# A helical minibinder against an archaeal UPF0235 protein

The target was the archaeal UPF0235 protein AYK25_04275: MTSFTEAIKESKEGALLYLIVAPRSSQTVFPYKFNQWRKSIEIKVASAAKDNKANTEMIETLARFFQLSSNDVIIVNGEKSKEKIVCLRKVSKEIVIEKLKRFIHE

The starting design was a minibinder of 93 residues: HRRSPAELRALVQRQERGLLEAFERAARRRPLTPAQQEAVREFRQAMLALAEQFRRAVAGVEDPAELRSFGAQLYEDLSESMEEALLRVEEAQ

Folding the sequences together gives this model.
């Protein structure tokens, strides 16, 4: 059985978070749910997927959730894709898991 | 529910084809601009990529409950992609 913790990996700079972005949502939601077969956490954003605004909205949403500066949320893969890998600088994998645990049903 | 892993995978593939067919019918109700044609191609490529990812993810999975969960998530992923693709076709001019 796949746990949501598989969407989070340790990194030298902090933690990597595997995401699936759902654009054009009626409201912004993070975390929305864990996708078990893609091993990624879903985030809903209001902006369009191909709009630079969707990436900005995602970064700001993650920064608010993890209490980080937007400069510490970096897209390291998938900038033009719904499937993204984001680096959360200055935060450990354990802290990321702890913050998400209260919001994700498994 | 006594379906084998192979039967569950086949069921998911039928649902995937049904969604693609519904999308193509909706997209072809009127002539498409080049931008709209590109949106249709992008959706088809996305569906094929998701189907391939799903096949790889369930390879070796024997637990029927896990397969049913993966299938339900794939169906939701494809349905959301189809809805977005139809909106993009409508917006492409």
């Amino acid at each position: 059985m796949t746990s949501f913790t598989e969407a989070i990996k340790e990194s030298k700079e902090g933690a990597l978070l595997y995401l699936i972005v759902a654009p054009r949502s009626s409201q912004t939601v993070f975390p929305y749910k864990f996708n078990q077969w893609r091993k990624s956490i879903e985030i809903k954003v209001a902006s369009a997927a191909k709009d630079n605004k969707a990436n900005t909205e995602m970064i700001e949403t993650l920064a608010r959730f993890f209490q980080l500066s937007s400069n510490d949320v970096i897209i390291v893969n998938g900038e033009k894709s719904k499937e993204k890998i984001v680096c959360l600088r200055k935060v450990s994998k354990e802290i990321v898991i702890e913050k998400l645990k209260r919001f994700i049903h498994e | 529910h006594r379906r084998s892993p192979a039967e569950l995978r086949a069921l998911v593939q039928r649902q995937e084809r049904g969604l693609l067919e519904a999308f193509e019918r909706a997209a072809r109700r009127r002539p498409l601009t080049p931008a709209q044609q590109e949106a249709v191609r992008e959706f088809r490529q996305a569906m094929l990529a998701l189907a391939e990812q799903f096949r790889r993810a369930v390879a070796g999975v024997e637990d029927p409950a896990e397969l049913r969960s993966f299938g339900a998530q794939l169906y939701e992923d494809l349905s959301e992609s189809m809805e977005e693709a139809l909106l993009r076709v409508e917006e492409a001019q």

Let's begin with the site. The target's W37, on a loop, was surrounded by L50, Q53 and F54 from binder helix 2 and by F70, Q73, L74 and D77 from helix 3. Elsewhere, the target's positively charged R24, K33, R38, K50 and K82 paired with acidic binder residues.

Each candidate was compared with the best design so far, which we'll call the reference. Every structure and every change in binding here was predicted, and none was measured.

## 1. E91S

We start with E91S, which came out behind in the prediction. On helix 3, E91 had formed a salt bridge with the target's R24. Serine is short and uncharged, so it probably gave up that attraction, although the candidate could not be placed reliably on the target.

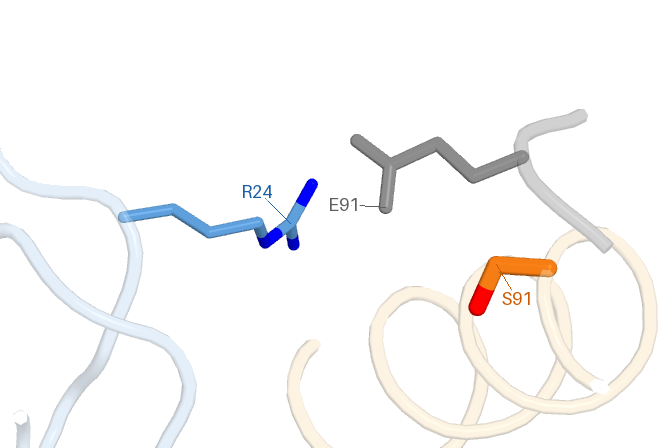
E91S beside target R24, with the old side chain gray, the new one orange and the target's residue blue. Throughout, dashed lines are the polar contacts of just the one model drawn; only those that persist from model to model count as bonds in the text.

## 2. E42K and E84D

Together, E42K and E84D were computed to be unfavorable. The binder's E42 had paired with target K50, while E84 lay against P23 and paired with K82. The new arrangement was uncertain, and either the reversed charge or the shorter reach could have been responsible.

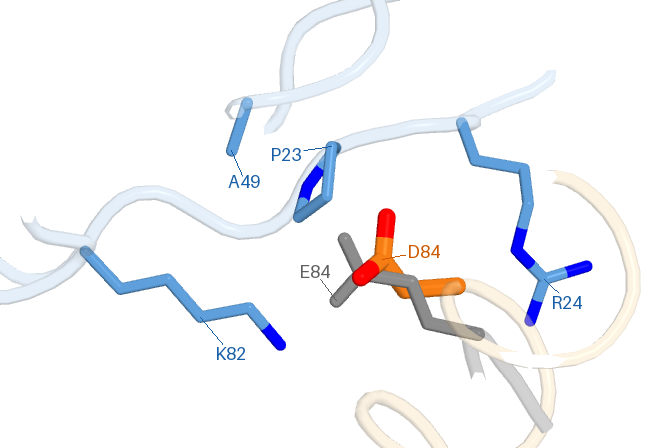
E84D among target P23, R24, A49 and K82.

## 3. F54R and D77Q

F54R with D77Q was predicted to diminish binding sharply. F54 had rested against target W37, and D77 had hydrogen-bonded to N35 and W37 while forming a salt bridge with R38. No dependable complex emerged. Both mutations altered the tryptophan's surroundings, so we cannot divide the blame.

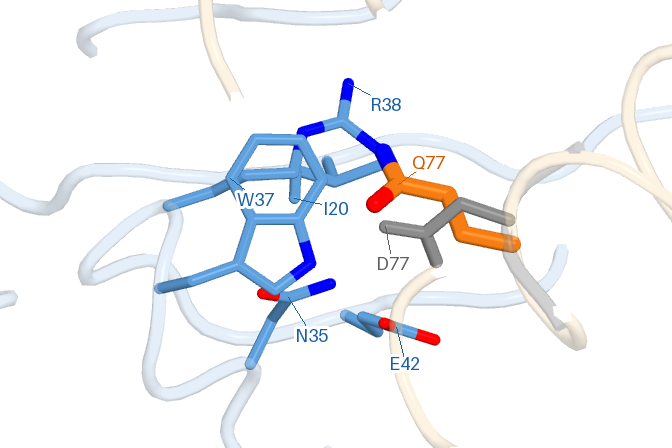
D77Q laid onto the earlier pose, near target N35, W37 and R38.

## 4. F70S and L87A

The pair F70S and L87A fell behind the reference in the prediction. F70 had covered target Q36 and W37, whereas L87 only grazed R24. Losing the large ring seems the likelier cause, but the mutations came together and the resulting geometry was unclear.

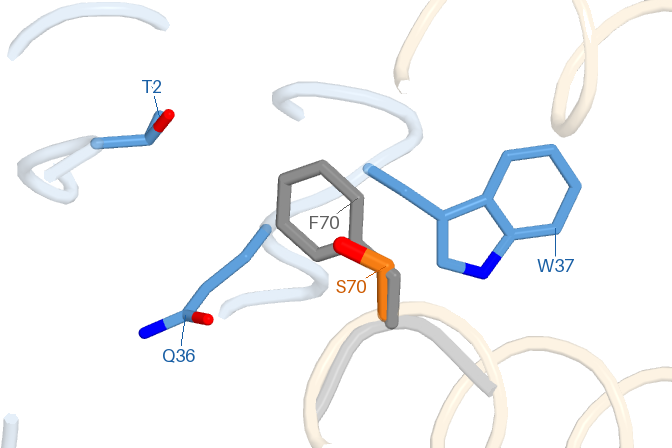
F70S laid onto the earlier pose, near target T2, Q36 and W37.

## 5. E91M

Back at position 91, E91M was predicted to be very harmful. Methionine has length, but no charge to offer the target's R24. With no trustworthy placement, the contacts don't explain why it cost more than serine.

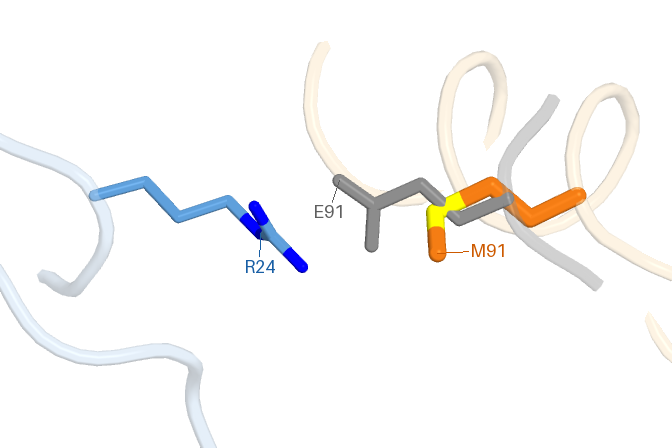
E91M beside target R24.

## 6. L74F

L74F came out ahead in the prediction and was carried into the new reference. Both side chains at this helix 3 position lay against target W37, so the partner stayed the same. Plausibly, the broader aromatic ring fitted the tryptophan more fully than leucine had.

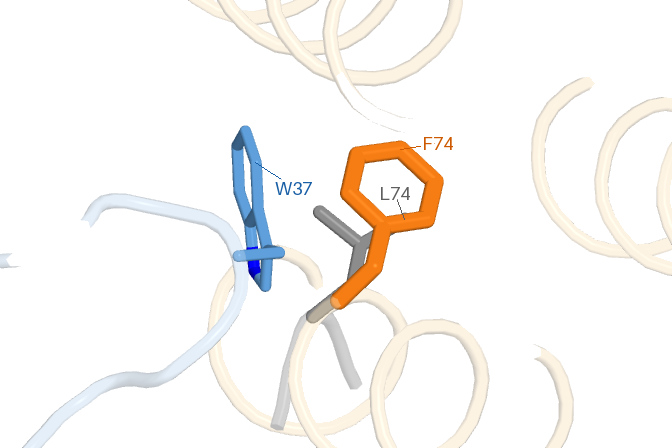
L74F beside target W37.

## 7. Q73N

Q73N was computed to be strongly unfavorable. In the reference, Q73 nestled against target N35 and W37. Asparagine keeps the amide but is one carbon shorter, which suggests that reach mattered, though there was no reliable structure to confirm it.

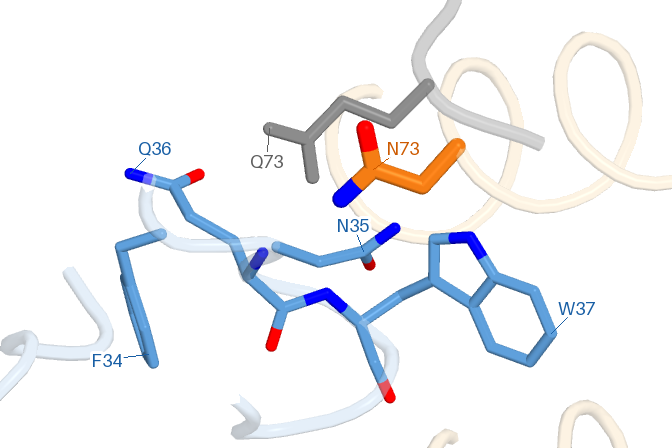
Q73N laid onto the earlier pose, alongside target F34 through W37.

## 8. E66H and F70D

Combining E66H with F70D left the candidate far behind in the prediction. E66 had hydrogen-bonded to target T2, and F70 had contacted Q36 and W37. The new contacts were uncertain. Putting a charge where a nonpolar ring had been was probably costly, but E66H may have contributed.

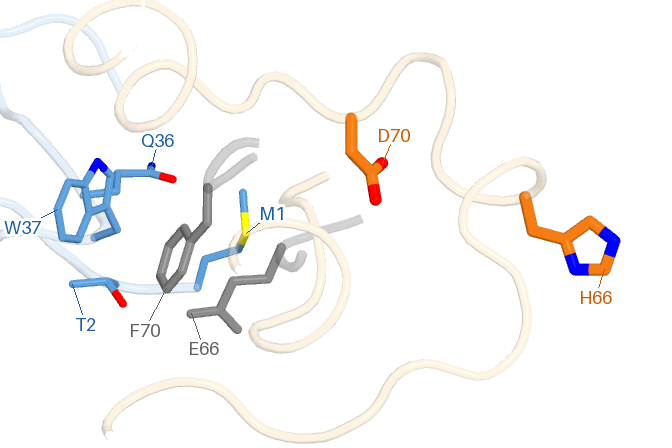
E66H and F70D laid onto the earlier pose, near target M1, T2, Q36 and W37.

## 9. F74K

F74K was predicted to diminish binding greatly. The ring that had met target W37 gave way to a flexible, charged side chain, and the binder found no convincing position. Lysine's charge prefers water, so it likely suited this nonpolar contact poorly.

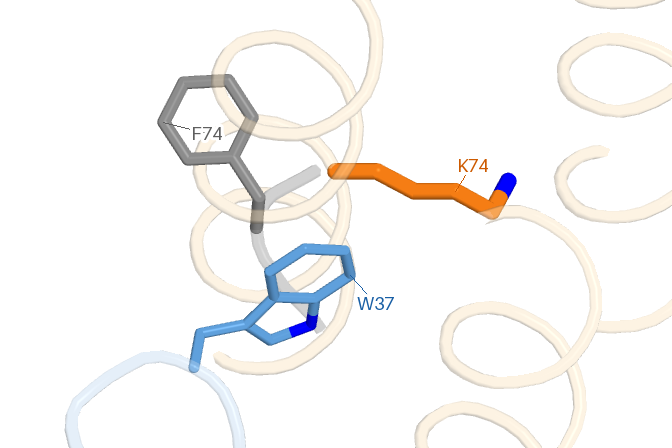
F74K beside target W37.

## 10. E66P and D77I

E66P and D77I together were computed to be highly unfavorable. Isoleucine cannot reproduce D77's hydrogen bonds to target N35 and W37, or its salt bridge to R38. Proline, meanwhile, removed the group that had bonded to T2, and can disturb a helix. Either could have mattered, and the complex remained poorly defined.

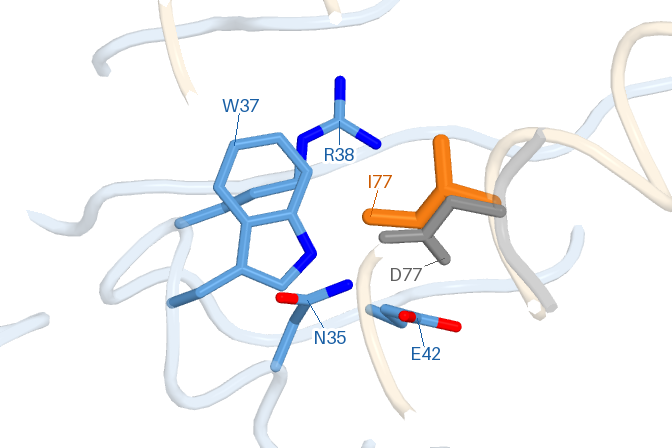
D77I laid onto the earlier pose, near target N35, W37, R38 and E42.

## 11. F70L

On its own, F70L was predicted to be harmful. Leucine still touched target Q36 and W37, but the binder's neighboring S69 lost its hydrogen bond to Q36. The smaller side chain may have shifted the local fit in this reference.

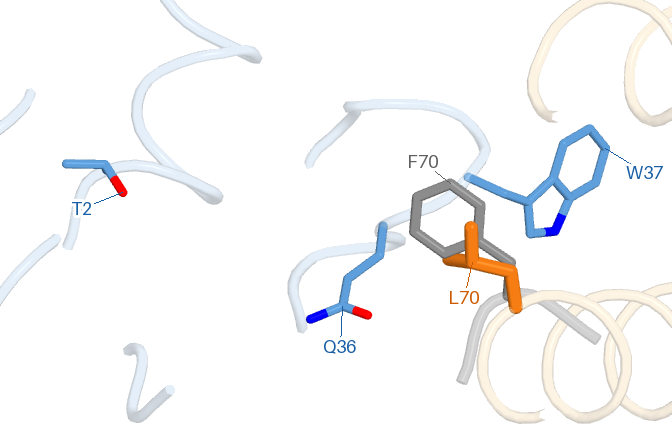
F70L near target T2, Q36 and W37.

## 12. Q73I

Q73I came out far behind in the prediction. Where glutamine had fitted against target N35 and W37, isoleucine offered no polar tip and branched close to the backbone. Shape or polarity might explain the loss, but the modelled complex was too uncertain to say.

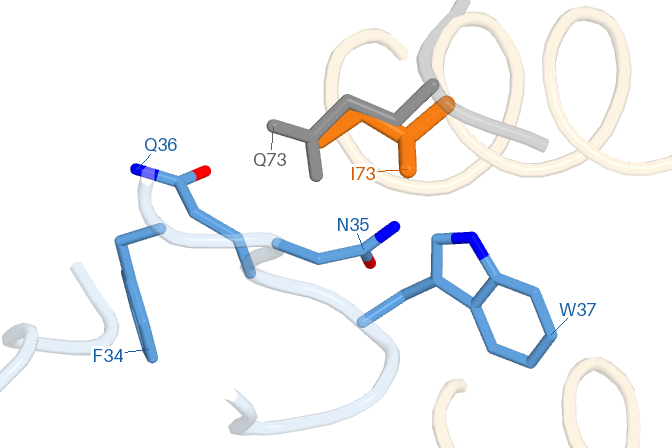
Q73I laid onto the earlier pose, alongside target F34 through W37.

## 13. Q73L

Q73L was predicted to be very harmful as well, again without a settled placement. Think about the three replacements together: neither a shorter amide nor a nonpolar side chain served. The spot beside target N35 and W37 apparently needed both glutamine's length and its polar end.

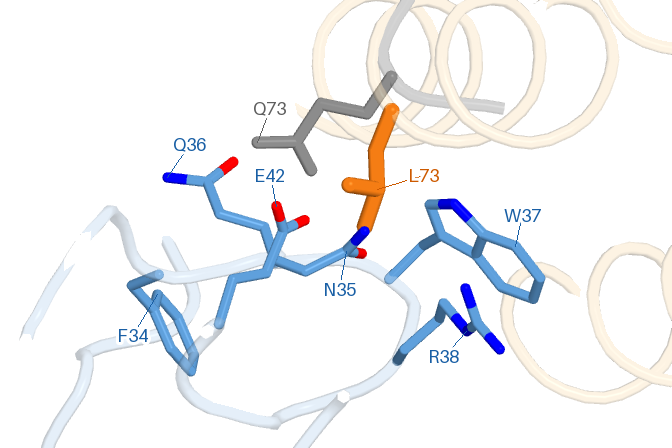
Q73L laid onto the earlier pose, near target F34 through R38 and E42.

## 14. F74M

F74M was computed to be unfavorable. Methionine kept the contact with target W37, so merely touching the tryptophan was not the whole story. Phenylalanine had now outranked both leucine and methionine, consistent with a preference for a flat, rigid ring.

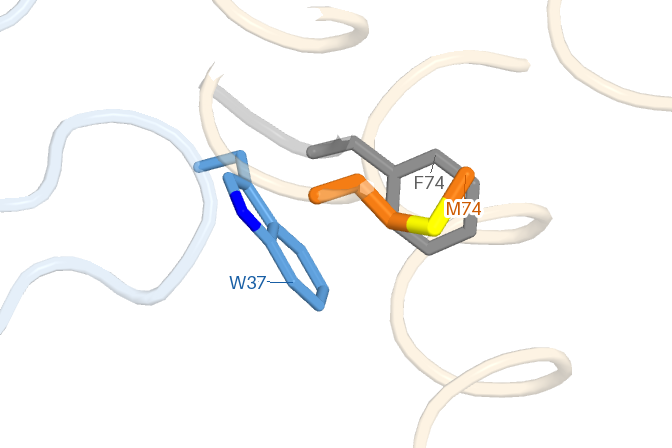
F74M beside target W37.

## 15. R88D

R88D was predicted to boost binding, and it joined F74 in the reference. Arginine, late in helix 3, had held no steady target contact in the previous reference, whereas aspartate formed a salt bridge with target R24. The binder also gained contacts from E84 to P23 and from L87 to R24, while S69 lost its hydrogen bond to Q36. Better charge matching probably helped seat this end of the helix.

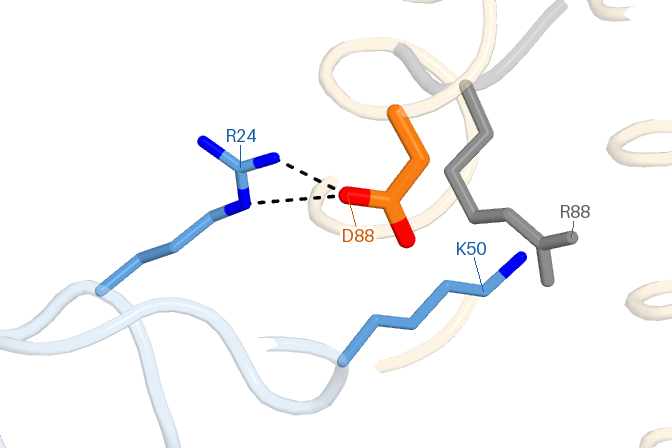
R88D near target R24 and K50.

## 16. F43G and F70L

F43G with F70L came out ahead in the prediction, and both were carried forward. Position 43, on helix 2, had no consistent target contact before or after, and L70 kept the contacts with target Q36 and W37. Remember that F70L alone had been unfavorable. Here it had both a partner mutation and a reference containing D88, so neither new mutation can take the credit alone. The contacts don't explain the gain.

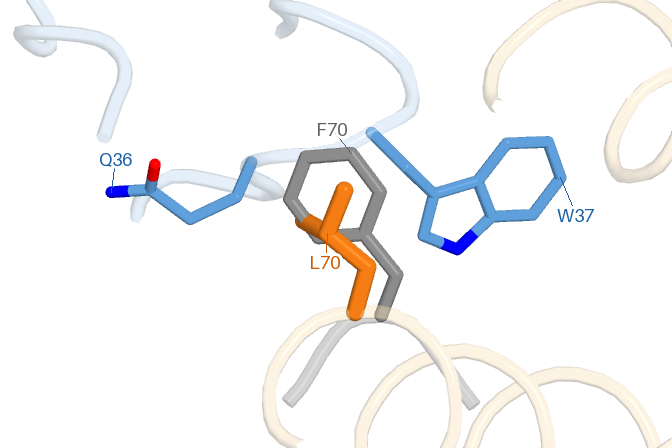
F70L beside target Q36 and W37.

## 17. E66Y

E66Y was predicted to be harmless, ranking about level with the reference, and was not kept. Tyrosine preserved the contact with target M1 and added a hydrogen bond to T2. An extra bond, then, did not automatically bring an advantage.

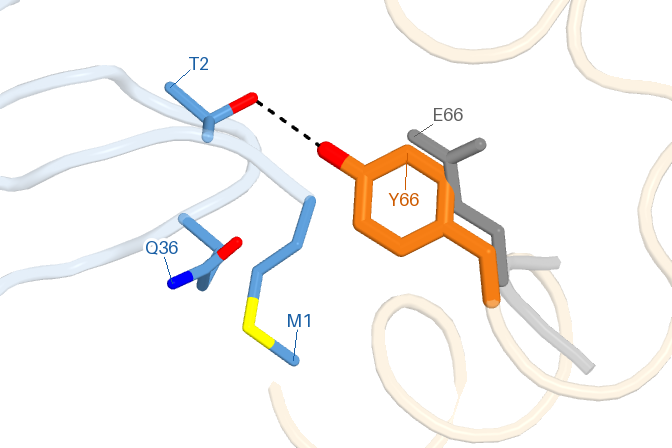
E66Y near target M1, T2 and Q36.

## 18. E84W

E84W was computed to be strongly unfavorable. Tryptophan lay against target P23 and R24, but glutamate's contact and salt bridge with K82 disappeared. A close approach between two negative charges, binder E80 and target E42, also went away. That relief and the added bulk apparently could not make up for the lost pairing.

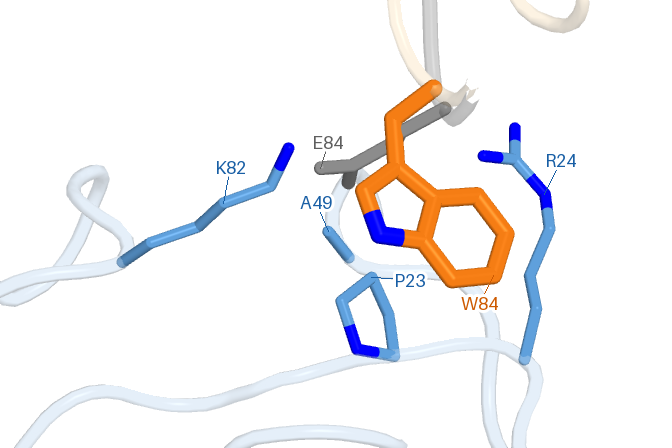
E84W among target P23, R24, A49 and K82.

## 19. E91R

E91R was predicted to diminish binding. The salt bridge with target R24 was replaced by two positive charges close together. All three replacements for E91 had lost ground, which points to the value of its negative charge.

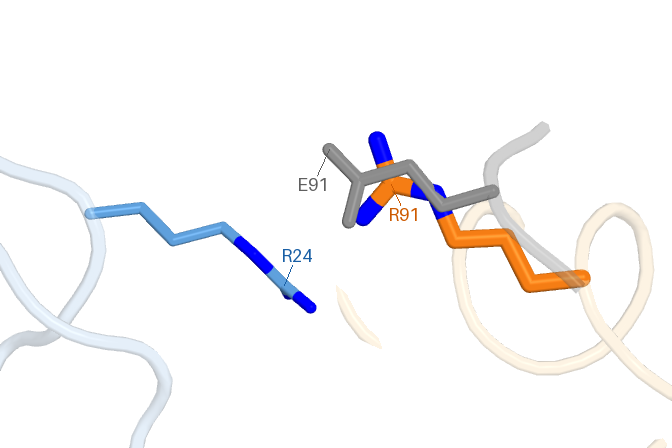
E91R beside target R24.

## The overall best design

Candidate 16, carrying F43G, F70L, L74F and R88D, came out far ahead of the start in the prediction, with a confidently modelled interface. Its sequence was: HRRSPAELRALVQRQERGLLEAFERAARRRPLTPAQQEAVREGRQAMLALAEQFRRAVAGVEDPAELRSLGAQFYEDLSESMEEALLDVEEAQ

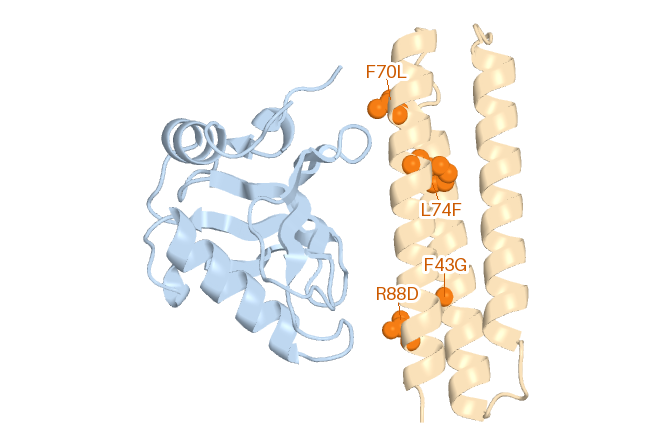
The whole final complex, with the target pale blue, the binder pale orange and side chains that differ from the start as orange spheres.

## What this target wants from a binder

So what should we take away? First, the predictions favored enclosing the target's W37, using binder L50, Q53 and F54, a nonpolar residue at 70 and phenylalanine at 74. Whether leucine or phenylalanine served better at 70 in the final design remained open.

Second, they favored specific polar groups beside that patch. In the final model, binder Q73 hydrogen-bonded to the backbone of target F34 and Q36, and D77 bonded to N35 and W37. The case for glutamine at 73 was the more direct, since D77 was changed only alongside other mutations.

Third, they favored acidic side chains facing the target's positive charges: binder E84 at K82, and D88 and E91 at R24. Binder E42 and E76 also paired with K50 and K33, though neither was tested alone.

The predictions argued against charged or small polar replacements for the nonpolar residues around W37, against shortening Q73 or removing its amide, and against trading the salt bridges to R24 and K82 for neutral or positive side chains.